Interviewer: One aspartate stands out at this site, a lone acid on a surface rich in tyrosines. It belongs to our target, an Lcl C-terminal domain-containing protein from Pseudomonadota.

The target sequence is: MKITQSLLLVAAISVGLFTATGANATLISALGGQVVNDTDLNVTWLANINLAATNTFGVSGIADGIQYPLQAGIMNLNTAQNWIGAMNAANYLGYHNWRLPTSDAACYGYNCAGSEMGHLFYNGLGGVAHQDLTTTHNDNYNLFQNFPSAYGSYWSSTVYAPAPSTELGFTFTGNYYVGFQDNFYNGASMYALAVRDGQVATVPVPAAAWLLGSGLLSLVGVALRKAA

The starting design, a 79-residue minibinder, is: GPPEFSEEDKELIAEILEKIEEISKENNEPLTAKEIYDIAKEYVEDIEDEEIKKDIIEFVLKLAQSPRGAYDFIKFVKQ

Predicted starting complex, target first:
Amino acid sequence: MKITQSLLLVAAISVGLFTATGANATLISALGGQVVNDTDLNVTWLANINLAATNTFGVSGIADGIQYPLQAGIMNLNTAQNWIGAMNAANYLGYHNWRLPTSDAACYGYNCAGSEMGHLFYNGLGGVAHQDLTTTHNDNYNLFQNFPSAYGSYWSSTVYAPAPSTELGFTFTGNYYVGFQDNFYNGASMYALAVRDGQVATVPVPAAAWLLGSGLLSLVGVALRKAA
Amino acid sequence: GPPEFSEEDKELIAEILEKIEEISKENNEPLTAKEIYDIAKEYVEDIEDEEIKKDIIEFVLKLAQSPRGAYDFIKFVKQ
């Protein structure tokens, strides 16, 4: 009787875990919520969209947020490149292939879903052009942390060829130009989000847990037949 | 949606962006976010509504860091 109740609880928990994990295959949280695998792009996003506000990796030129509106974590393009370099040198989260997101160099304006940040905004997070992502999003938004409450414009690694002293960027949040891919002066002060090629391997259910789970399900099946 | 600026506020924004561009040309380099903020803060100092001040400053910070955004907005206002 006690064993039968424990087997039913384990089977219910196991089914619930597998069902919940499989329900959101496009964006999958990993490493205890520190990263998000993007299965559409085959990349890994940092879940902390403003990590530089709390971890500069010793890079100077990152705003500390003391004076409004100079929010913590903003930096110019060169500093963003240095920050990525320092992150890789630190082997952050066990990886050294971090980079700034890439953009579709042929797209300018709203609806640039071919850019990595545009794809994340529109396809991944349920973003809508002209609408602040902090108020208009899908449930995948909750896999990420620290979206800016003001103009959340982010650097890409893609030069804007018509004006090569500028770099493409993308705006996730704020009151104006949300969902817009624009070019920005290299000396502008904007946020940086790290991404890497590939996905973080999810921890498979250990073989022992798989054997226990299948054995427990078999025992539950026998118990249910006897009860019936 | 975002709040719509009054015509008076649009003219103020264009004036701020023109000042920023003037300084940038004199210095032969773009202004930093801090420099842009310090200029915008002075221009909006007398506005009583703190939300309108914040909206104007944030809008200027966005546009002044993009060469195309500032130019297009100034031309739109001066039509």
């Amino acid at each position: 009787m006690k064993i039968t109740q424990s087997l039913l609880l384990v089977a219910a928990i196991s089914v619930g875990l597998f069902t919940a994990t499989g329900a959101n295959a496009t964006l999958i949280s990993a490493l205890g919520g520190q990263v998000v695998n993007d299965t559409d792009l085959n990349v890994t996003w940092l879940a902390n969209i403003n990590l530089a506000a709390t971890n500069t990796f010793g890079v100077s030129g990152i705003a500390d947020g003391i004076q409004y509106p100079l929010q913590a974590g903003i930096m110019n393009l060169n500093t963003a490149q240095n920050w990525i370099g320092a992150m890789n040198a630190a082997n952050y989260l066990g990886y050294h292939n971090w980079r700034l997101p890439t953009s579709d160099a042929a797209c300018y304006g709203y609806n640039c879903a071919g850019s990595e940040m545009g794809h994340l905004f529109y396809n991944g997070l349920g973003g809508v052009a002209h609408q602040d992502l902090t108020t208009t999003h899908n449930d995948n938004y909750n896999l990420f942390q620290n979206f800016p409450s003001a103009y959340g414009s982010y650097w890409s690694s893609t030069v804007y060829a018509p004006a090569p002293s500028t770099e493409l960027g993308f705006t996730f949040t704020g009151n104006y130009y949300v969902g817009f891919q624009d070019n920005f002066y290299n000396g502008a002060s904007m946020y940086a989000l790290a991404v890497r090629d590939g996905q973080v391997a999810t921890v498979p259910v250990p073989a022992a847990a798989w054997l226990l789970g299948s054995g427990l399900l078999s025992l539950v099946g026998v118990a249910l037949r006897k009860a019936a | 949606g975002p709040p719509e600026f009054s015509e008076e506020d649009k003219e103020l924004i264009a004036e701020i962006l023109e000042k920023i561009e003037e300084i940038s040309k004199e210095n032969n380099e773009p202004l930093t976010a801090k420099e842009i903020y310090d200029i915008a803060k002075e221009y909006v100092e007398d506005i009583e509504d703190e939300e309108i001040k914040k909206d104007i400053i944030e809008f200027v910070l966005k546009l002044a860091q993009s060469p195309r955004g500032a130019y297009d907005f100034i031309k739109f206002v001066k039509q």

How do they meet?

Designer: Every structure and every change in binding here comes from a computer model, with nothing measured at the bench. That aspartate is D182, and it forms a salt bridge with the binder's K62. The binder's third helix runs across the target's Y176, Y177 and F184, its second helix meets the target loop from Y68 to L70, and its fourth begins against Y185. Each trial is compared with the baseline, the best design so far.

Interviewer: What happens with P67→E?

Designer: It is predicted to bind worse. The binder's P67 opens helix 4, resting against the target's T166, N183 and Y185. With glutamate, the model finds no convincing placement for the binder, so there are no new contacts to read. A charge may be a poor substitute for nonpolar packing here.

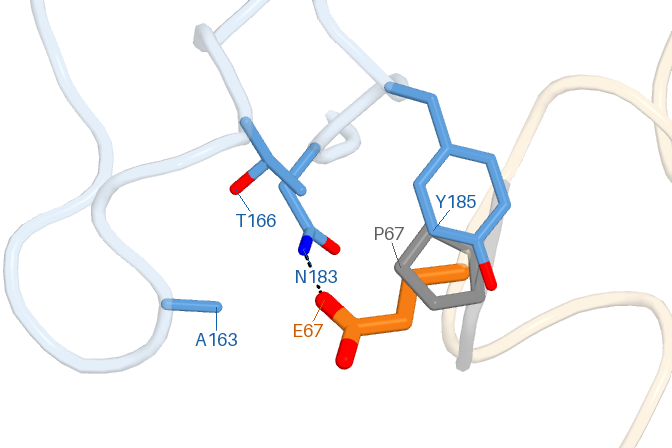
P67→E near the target's T166, N183 and Y185, with the old side chain gray, the new one orange and target residues blue. The close-ups each come from a single predicted structure, whose polar contacts are dashed; a bond that most other predictions lack is treated as absent in the text.

Interviewer: And Y37→K, in helix 2?

Designer: Predicted binding is about the same. The tyrosine lies against the target's Y68 and P69, while the lysine makes no lasting contact. The binder also adopts a different pose, so this says little about whether the original arrangement needs the ring. The starting design remains the baseline.

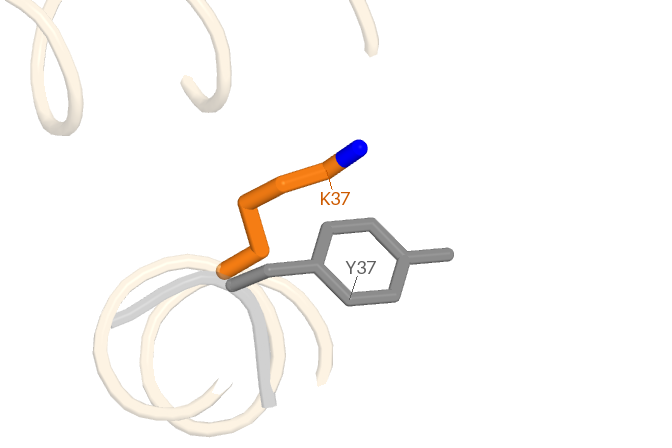
Y37→K, with the old binder laid onto the new pose and no target residue close enough to draw.

Interviewer: What about F59→I, in helix 3?

Designer: That design is predicted to bind far better, and it becomes the baseline. Both side chains touch the target's Y176 and Y177. Elsewhere, the binder's D55 gains a hydrogen bond to Y176 and R68 gains a backbone one to N183, while S66 loses its bond to N183 and K34 leaves L70. The smaller, branched isoleucine may let the helix settle more comfortably against the tyrosines, though the contacts alone don't explain so large a gain.

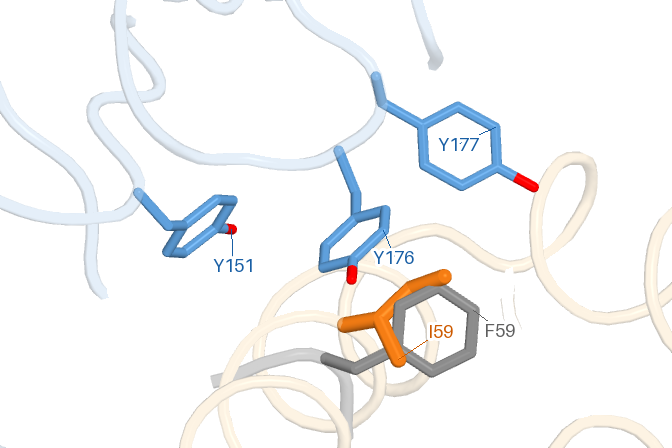
F59→I beside the target's Y151, Y176 and Y177.

Interviewer: How do A33→L and K62→Y fare together?

Designer: The pair is predicted to bind better, so both join I59 in the baseline. In helix 2, alanine only grazes the target's P69, L70 and S189, whereas leucine reaches all three. At binder position 62, tyrosine gives up lysine's salt bridge and its contact with Y151, but hydrogen-bonds to D182 and still lies against Y177 and F184. A ring with a hydroxyl plausibly suits an acid set among aromatics. The binder's E58 also engages N175 and Y176 as D55 withdraws. Neither swap is tested alone, so they share the credit.

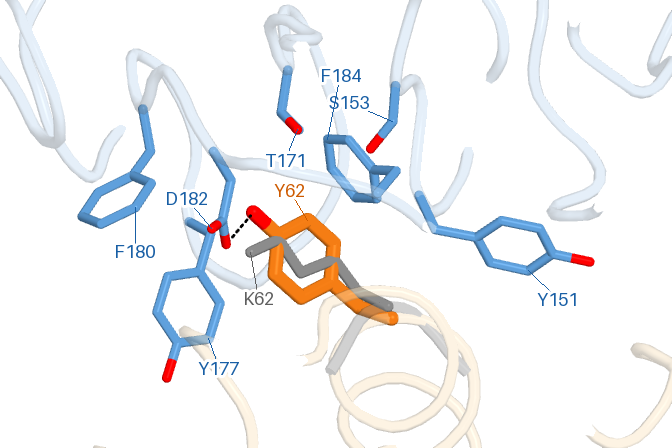
K62→Y among the target's Y151, Y177, D182 and F184.

Interviewer: What does reversing a charge with K34→E do?

Designer: It leaves predicted binding essentially unchanged. This helix 2 lysine only brushes the target's Q67, Y68 and P69, and glutamate settles against L70. The binder's R68 gains a salt bridge to D182, while Y62 loses its packing there. These shifts may offset one another, and the swap isn't kept.

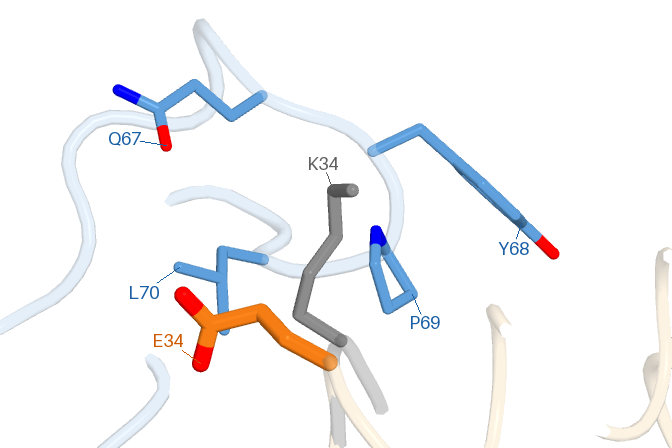
K34→E by the target loop from Q67 to L70.

Interviewer: Suppose K34→E comes with D55→K.

Designer: Again the design is predicted to bind about as well as the baseline. E34 meets the target's L70 as before. In helix 3, D55 only skims N175 and Y176, and lysine only skims Y176. Both positions seem too peripheral for their charges to matter much.

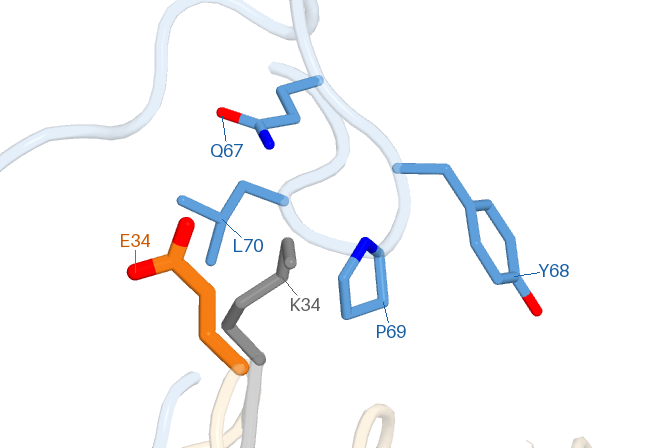
K34→E, from the trial with D55→K, near the target's Q67, Y68, P69 and L70.

Interviewer: What comes of Y37→M?

Designer: The methionine version is predicted to bind worse. It still touches the target's Y68 and P69, but the binder's L33 loses P69, P30 loses Y185, and Y62 no longer packs against D182. In this pose, a flat ring may brace helix 2 better than a flexible chain. That is tentative, since lysine carries no predicted cost here, albeit in an earlier design and another pose.

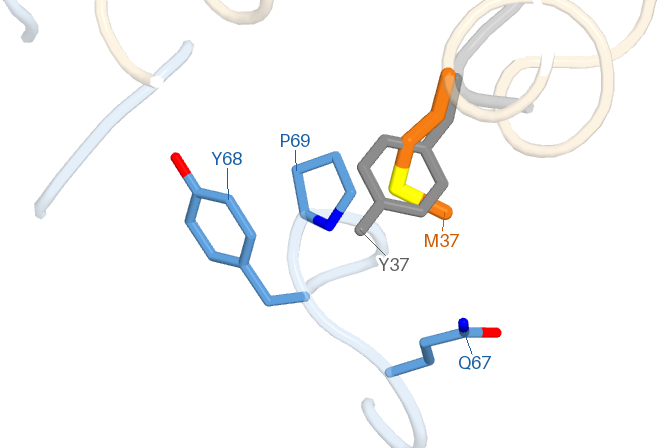
Y37→M next to the target's Q67, Y68 and P69.

Interviewer: And the small trim of I39→V?

Designer: It makes no real difference to predicted binding. Neither side chain at this helix 2 position holds a contact with the target, and the binder apparently tolerates the missing carbon.

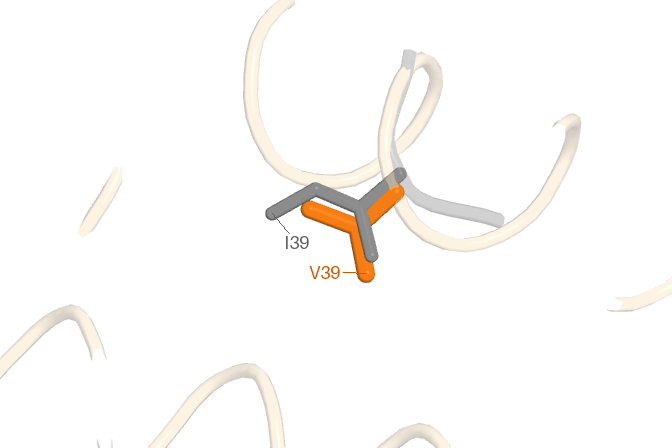
I39→V, with no target residue near enough to draw.

Interviewer: Where does L63→W lead?

Designer: To a design predicted to bind far worse. The leucine, in helix 3, rests on the target's Y177. Tryptophan keeps that contact and even adds a hydrogen bond to it, while the binder's P30 loses Y185. That hardly accounts for the size of the drop. My inference is that the bulky ring crowds the helix, and an extra hydrogen bond cannot repay a poor fit.

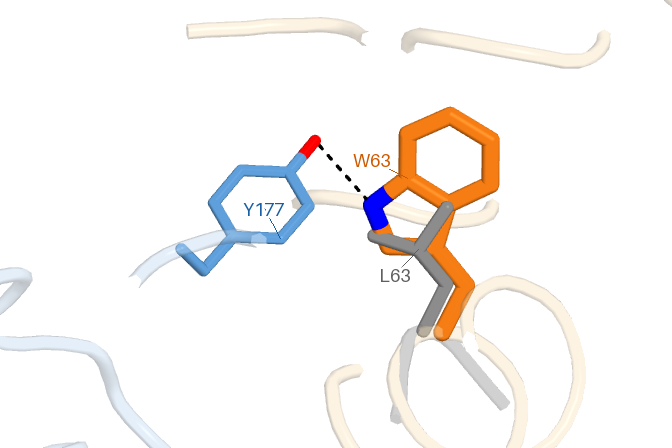
L63→W against the target's Y177.

Interviewer: What about the same residue elsewhere, K34→W?

Designer: Predicted binding holds level. Tryptophan lies against the target's Q67, Y68 and P69, which lysine scarcely reaches. Meanwhile the binder's Y62 loses its hold on D182, and R68 forms a salt bridge there. Position 34 seems to have room for bulk, but the added contact brings no net benefit.

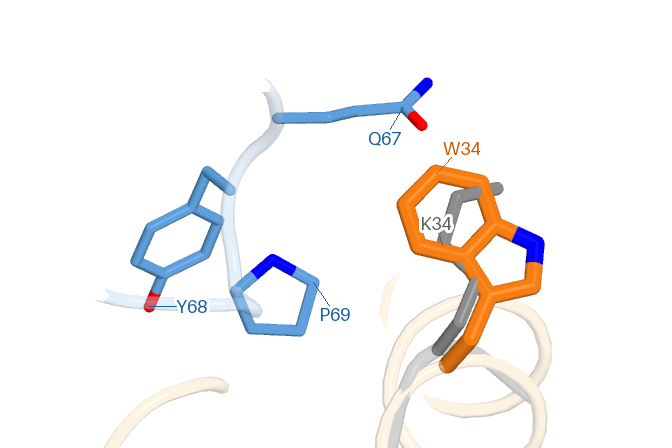
K34→W alongside the target's Q67, Y68 and P69.

Interviewer: How does A70→R do, in helix 4?

Designer: It is predicted to bind neither better nor worse. Alanine has no stable contact, and the long arginine reaches the target's Y185 with a hydrogen bond. But the binder's S66 loses its bonds to D182 and the N183 backbone, so this looks like an exchange of polar contacts.

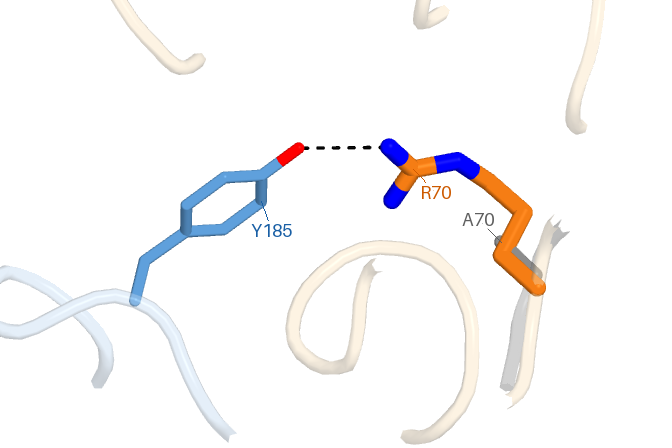
A70→R near the target's Y185.

Interviewer: And F5→M, in the binder's opening loop?

Designer: The binding prediction hardly moves. Methionine covers the target's Y176 as phenylalanine does, which suggests a nonpolar side chain suffices without being aromatic. Nearby, the binder's E58 loses some of its contact with N175 and Y176, while D55 moves onto Y176.

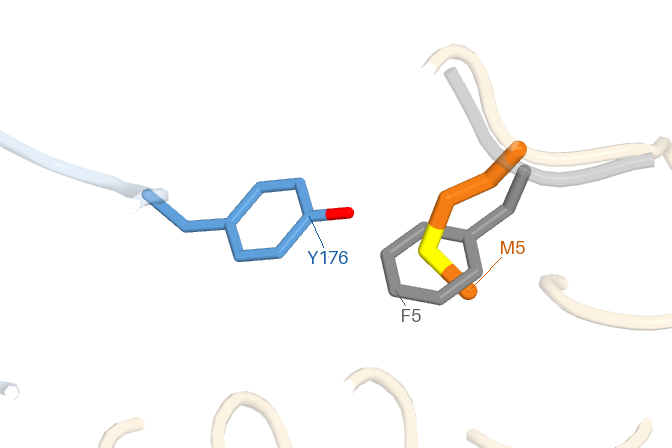
F5→M beside the target's Y176.

Interviewer: What is the effect of E58→K with Y62→T?

Designer: Together they are predicted to bind worse. The binder's E58 hydrogen-bonds to the side chain and backbone of the target's N175 and leans on Y176, whereas lysine turns to A150. Threonine is too short to replace tyrosine against Y177, D182 and F184, and only grazes its neighbours. Both swaps remove contacts from helix 3, so the loss can't be pinned on either.

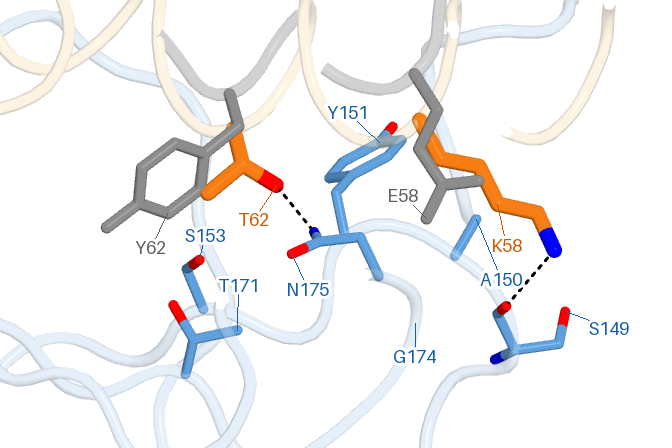
Y62→T and E58→K near the target's A150, Y151, S153, T171 and N175.

Interviewer: And L61→Q with S66→Y?

Designer: That combination is predicted to bind far worse, and the model cannot place it reliably. In the baseline, L61 in helix 3 sits against the target's P69 and Y151. S66, in the turn after that helix, touches F184 and hydrogen-bonds to D182 and the N183 backbone. Glutamine makes a greasy contact polar, and tyrosine may be too large for serine's niche. Either or both could be responsible.

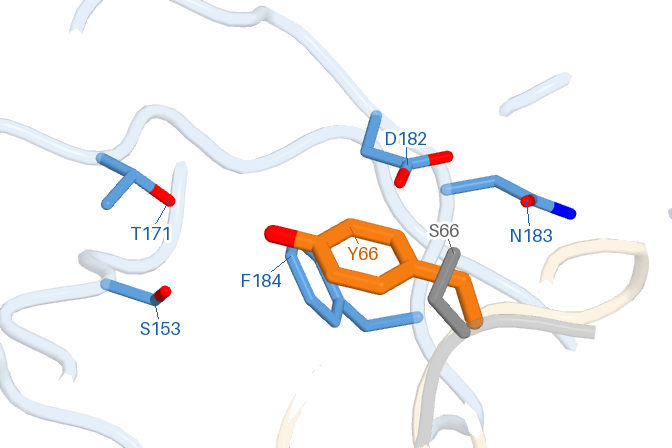
S66→Y, with the variant laid onto the earlier design's pose, near the target's D182, N183 and F184.

Interviewer: What do A14→V and D55→K give?

Designer: A design predicted to bind much like the baseline. Position 14, in helix 1, stays clear of the target with either residue. Where D55 hardly touches, K55 makes a backbone hydrogen bond to the target's Y176, but the binder's P2 and E58 lose some contact with N175. These look like minor adjustments at the rim.

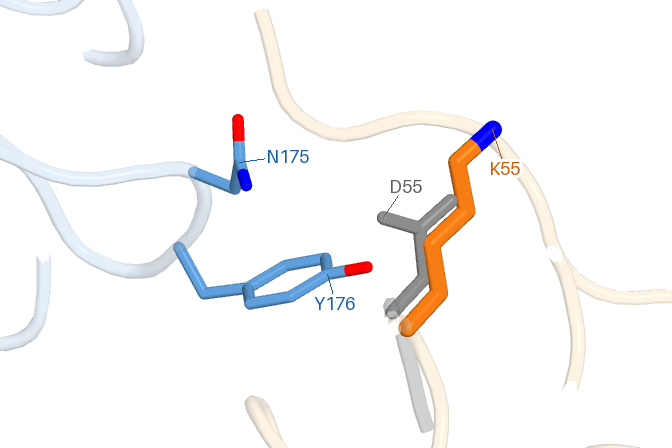
D55→K by the target's N175 and Y176.

Interviewer: Does I57→V change anything?

Designer: Not appreciably, as far as predicted binding goes. This helix 3 isoleucine only brushes the target's Y68, and the shorter valine loses that touch, which presumably contributes little.

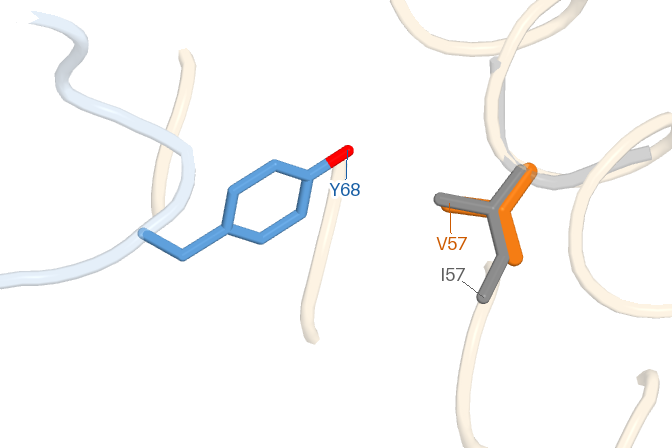
I57→V near the target's Y68.

Interviewer: What about P67→L?

Designer: Predicted binding is on a par with the baseline. Leucine keeps proline's contacts with the target's T166, N183 and Y185, though not F184, and its backbone hydrogen-bonds to that of N183. The neighbouring S66 loses its bonds to D182 and N183. Taken with the glutamate result, this suggests nonpolar character matters more here than proline's rigidity.

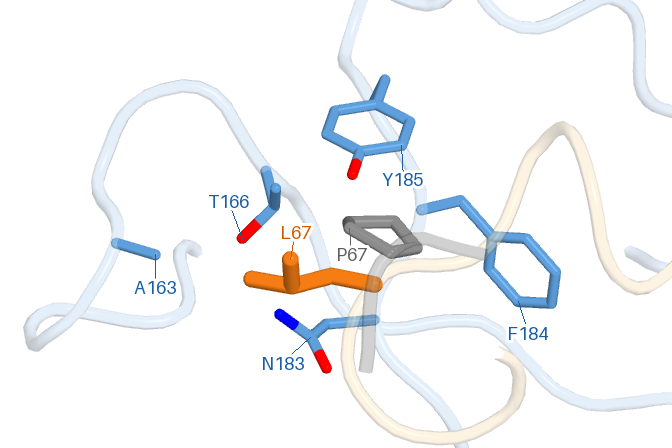
P67→L among the target's T166, N183, F184 and Y185.

Interviewer: And K34→E with E58→L?

Designer: They are predicted to bind about equally well as the baseline, which stays. E34 again reaches the target's L70. L58 keeps contact with Y176 but gives up glutamate's hydrogen bonds to N175, while the binder's R68 gains a salt bridge to D182. The N175 bonds therefore seem dispensable, at least in this combination.

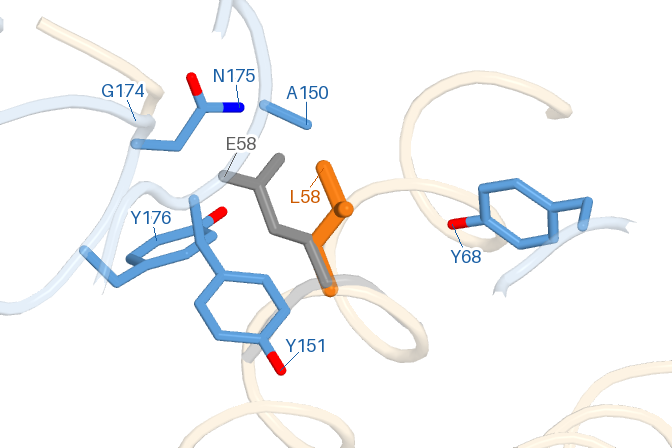
E58→L near the target's Y151, N175 and Y176.

Interviewer: Which design comes out best overall?

Designer: The one carrying F59→I, A33→L and K62→Y. It is predicted to bind far better than the start, and the model is confident of its interface.

Its sequence is: GPPEFSEEDKELIAEILEKIEEISKENNEPLTLKEIYDIAKEYVEDIEDEEIKKDIIEIVLYLAQSPRGAYDFIKFVKQ

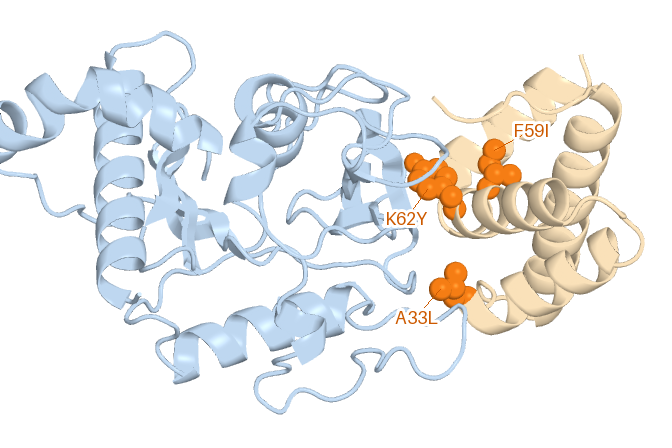
The final complex, with the target pale blue, the binder pale orange and side chains that differ from the start as orange spheres.

Interviewer: So what does this target want from a binder?

Designer: The predictions favor a helix 3 that fits closely against the target's aromatics. That means medium-sized aliphatic side chains: isoleucine at binder position 59 against Y176 and Y177, and leucine at 63 against Y177. They also favor, as a pair, tyrosine at 62 reaching D182 and leucine at 33 against P69 and L70.

Around those, the best model keeps L61 on the target's P69 and Y151, Y37 on Y68 and P69, Q65 bonded backbone to backbone with Y185, and a small, polar S66 beside D182. Binder position 67 appears to want something nonpolar, while 5, 34, 55 and 70 accept the swaps tried without gaining from them.

The predictions argue against large rings at 59 and 63, an acid at 67 and methionine at 37. They also disfavor lysine at 58 combined with threonine at 62, and glutamine at 61 combined with tyrosine at 66. Fit at the centre seems to count for more than extra contacts at the rim.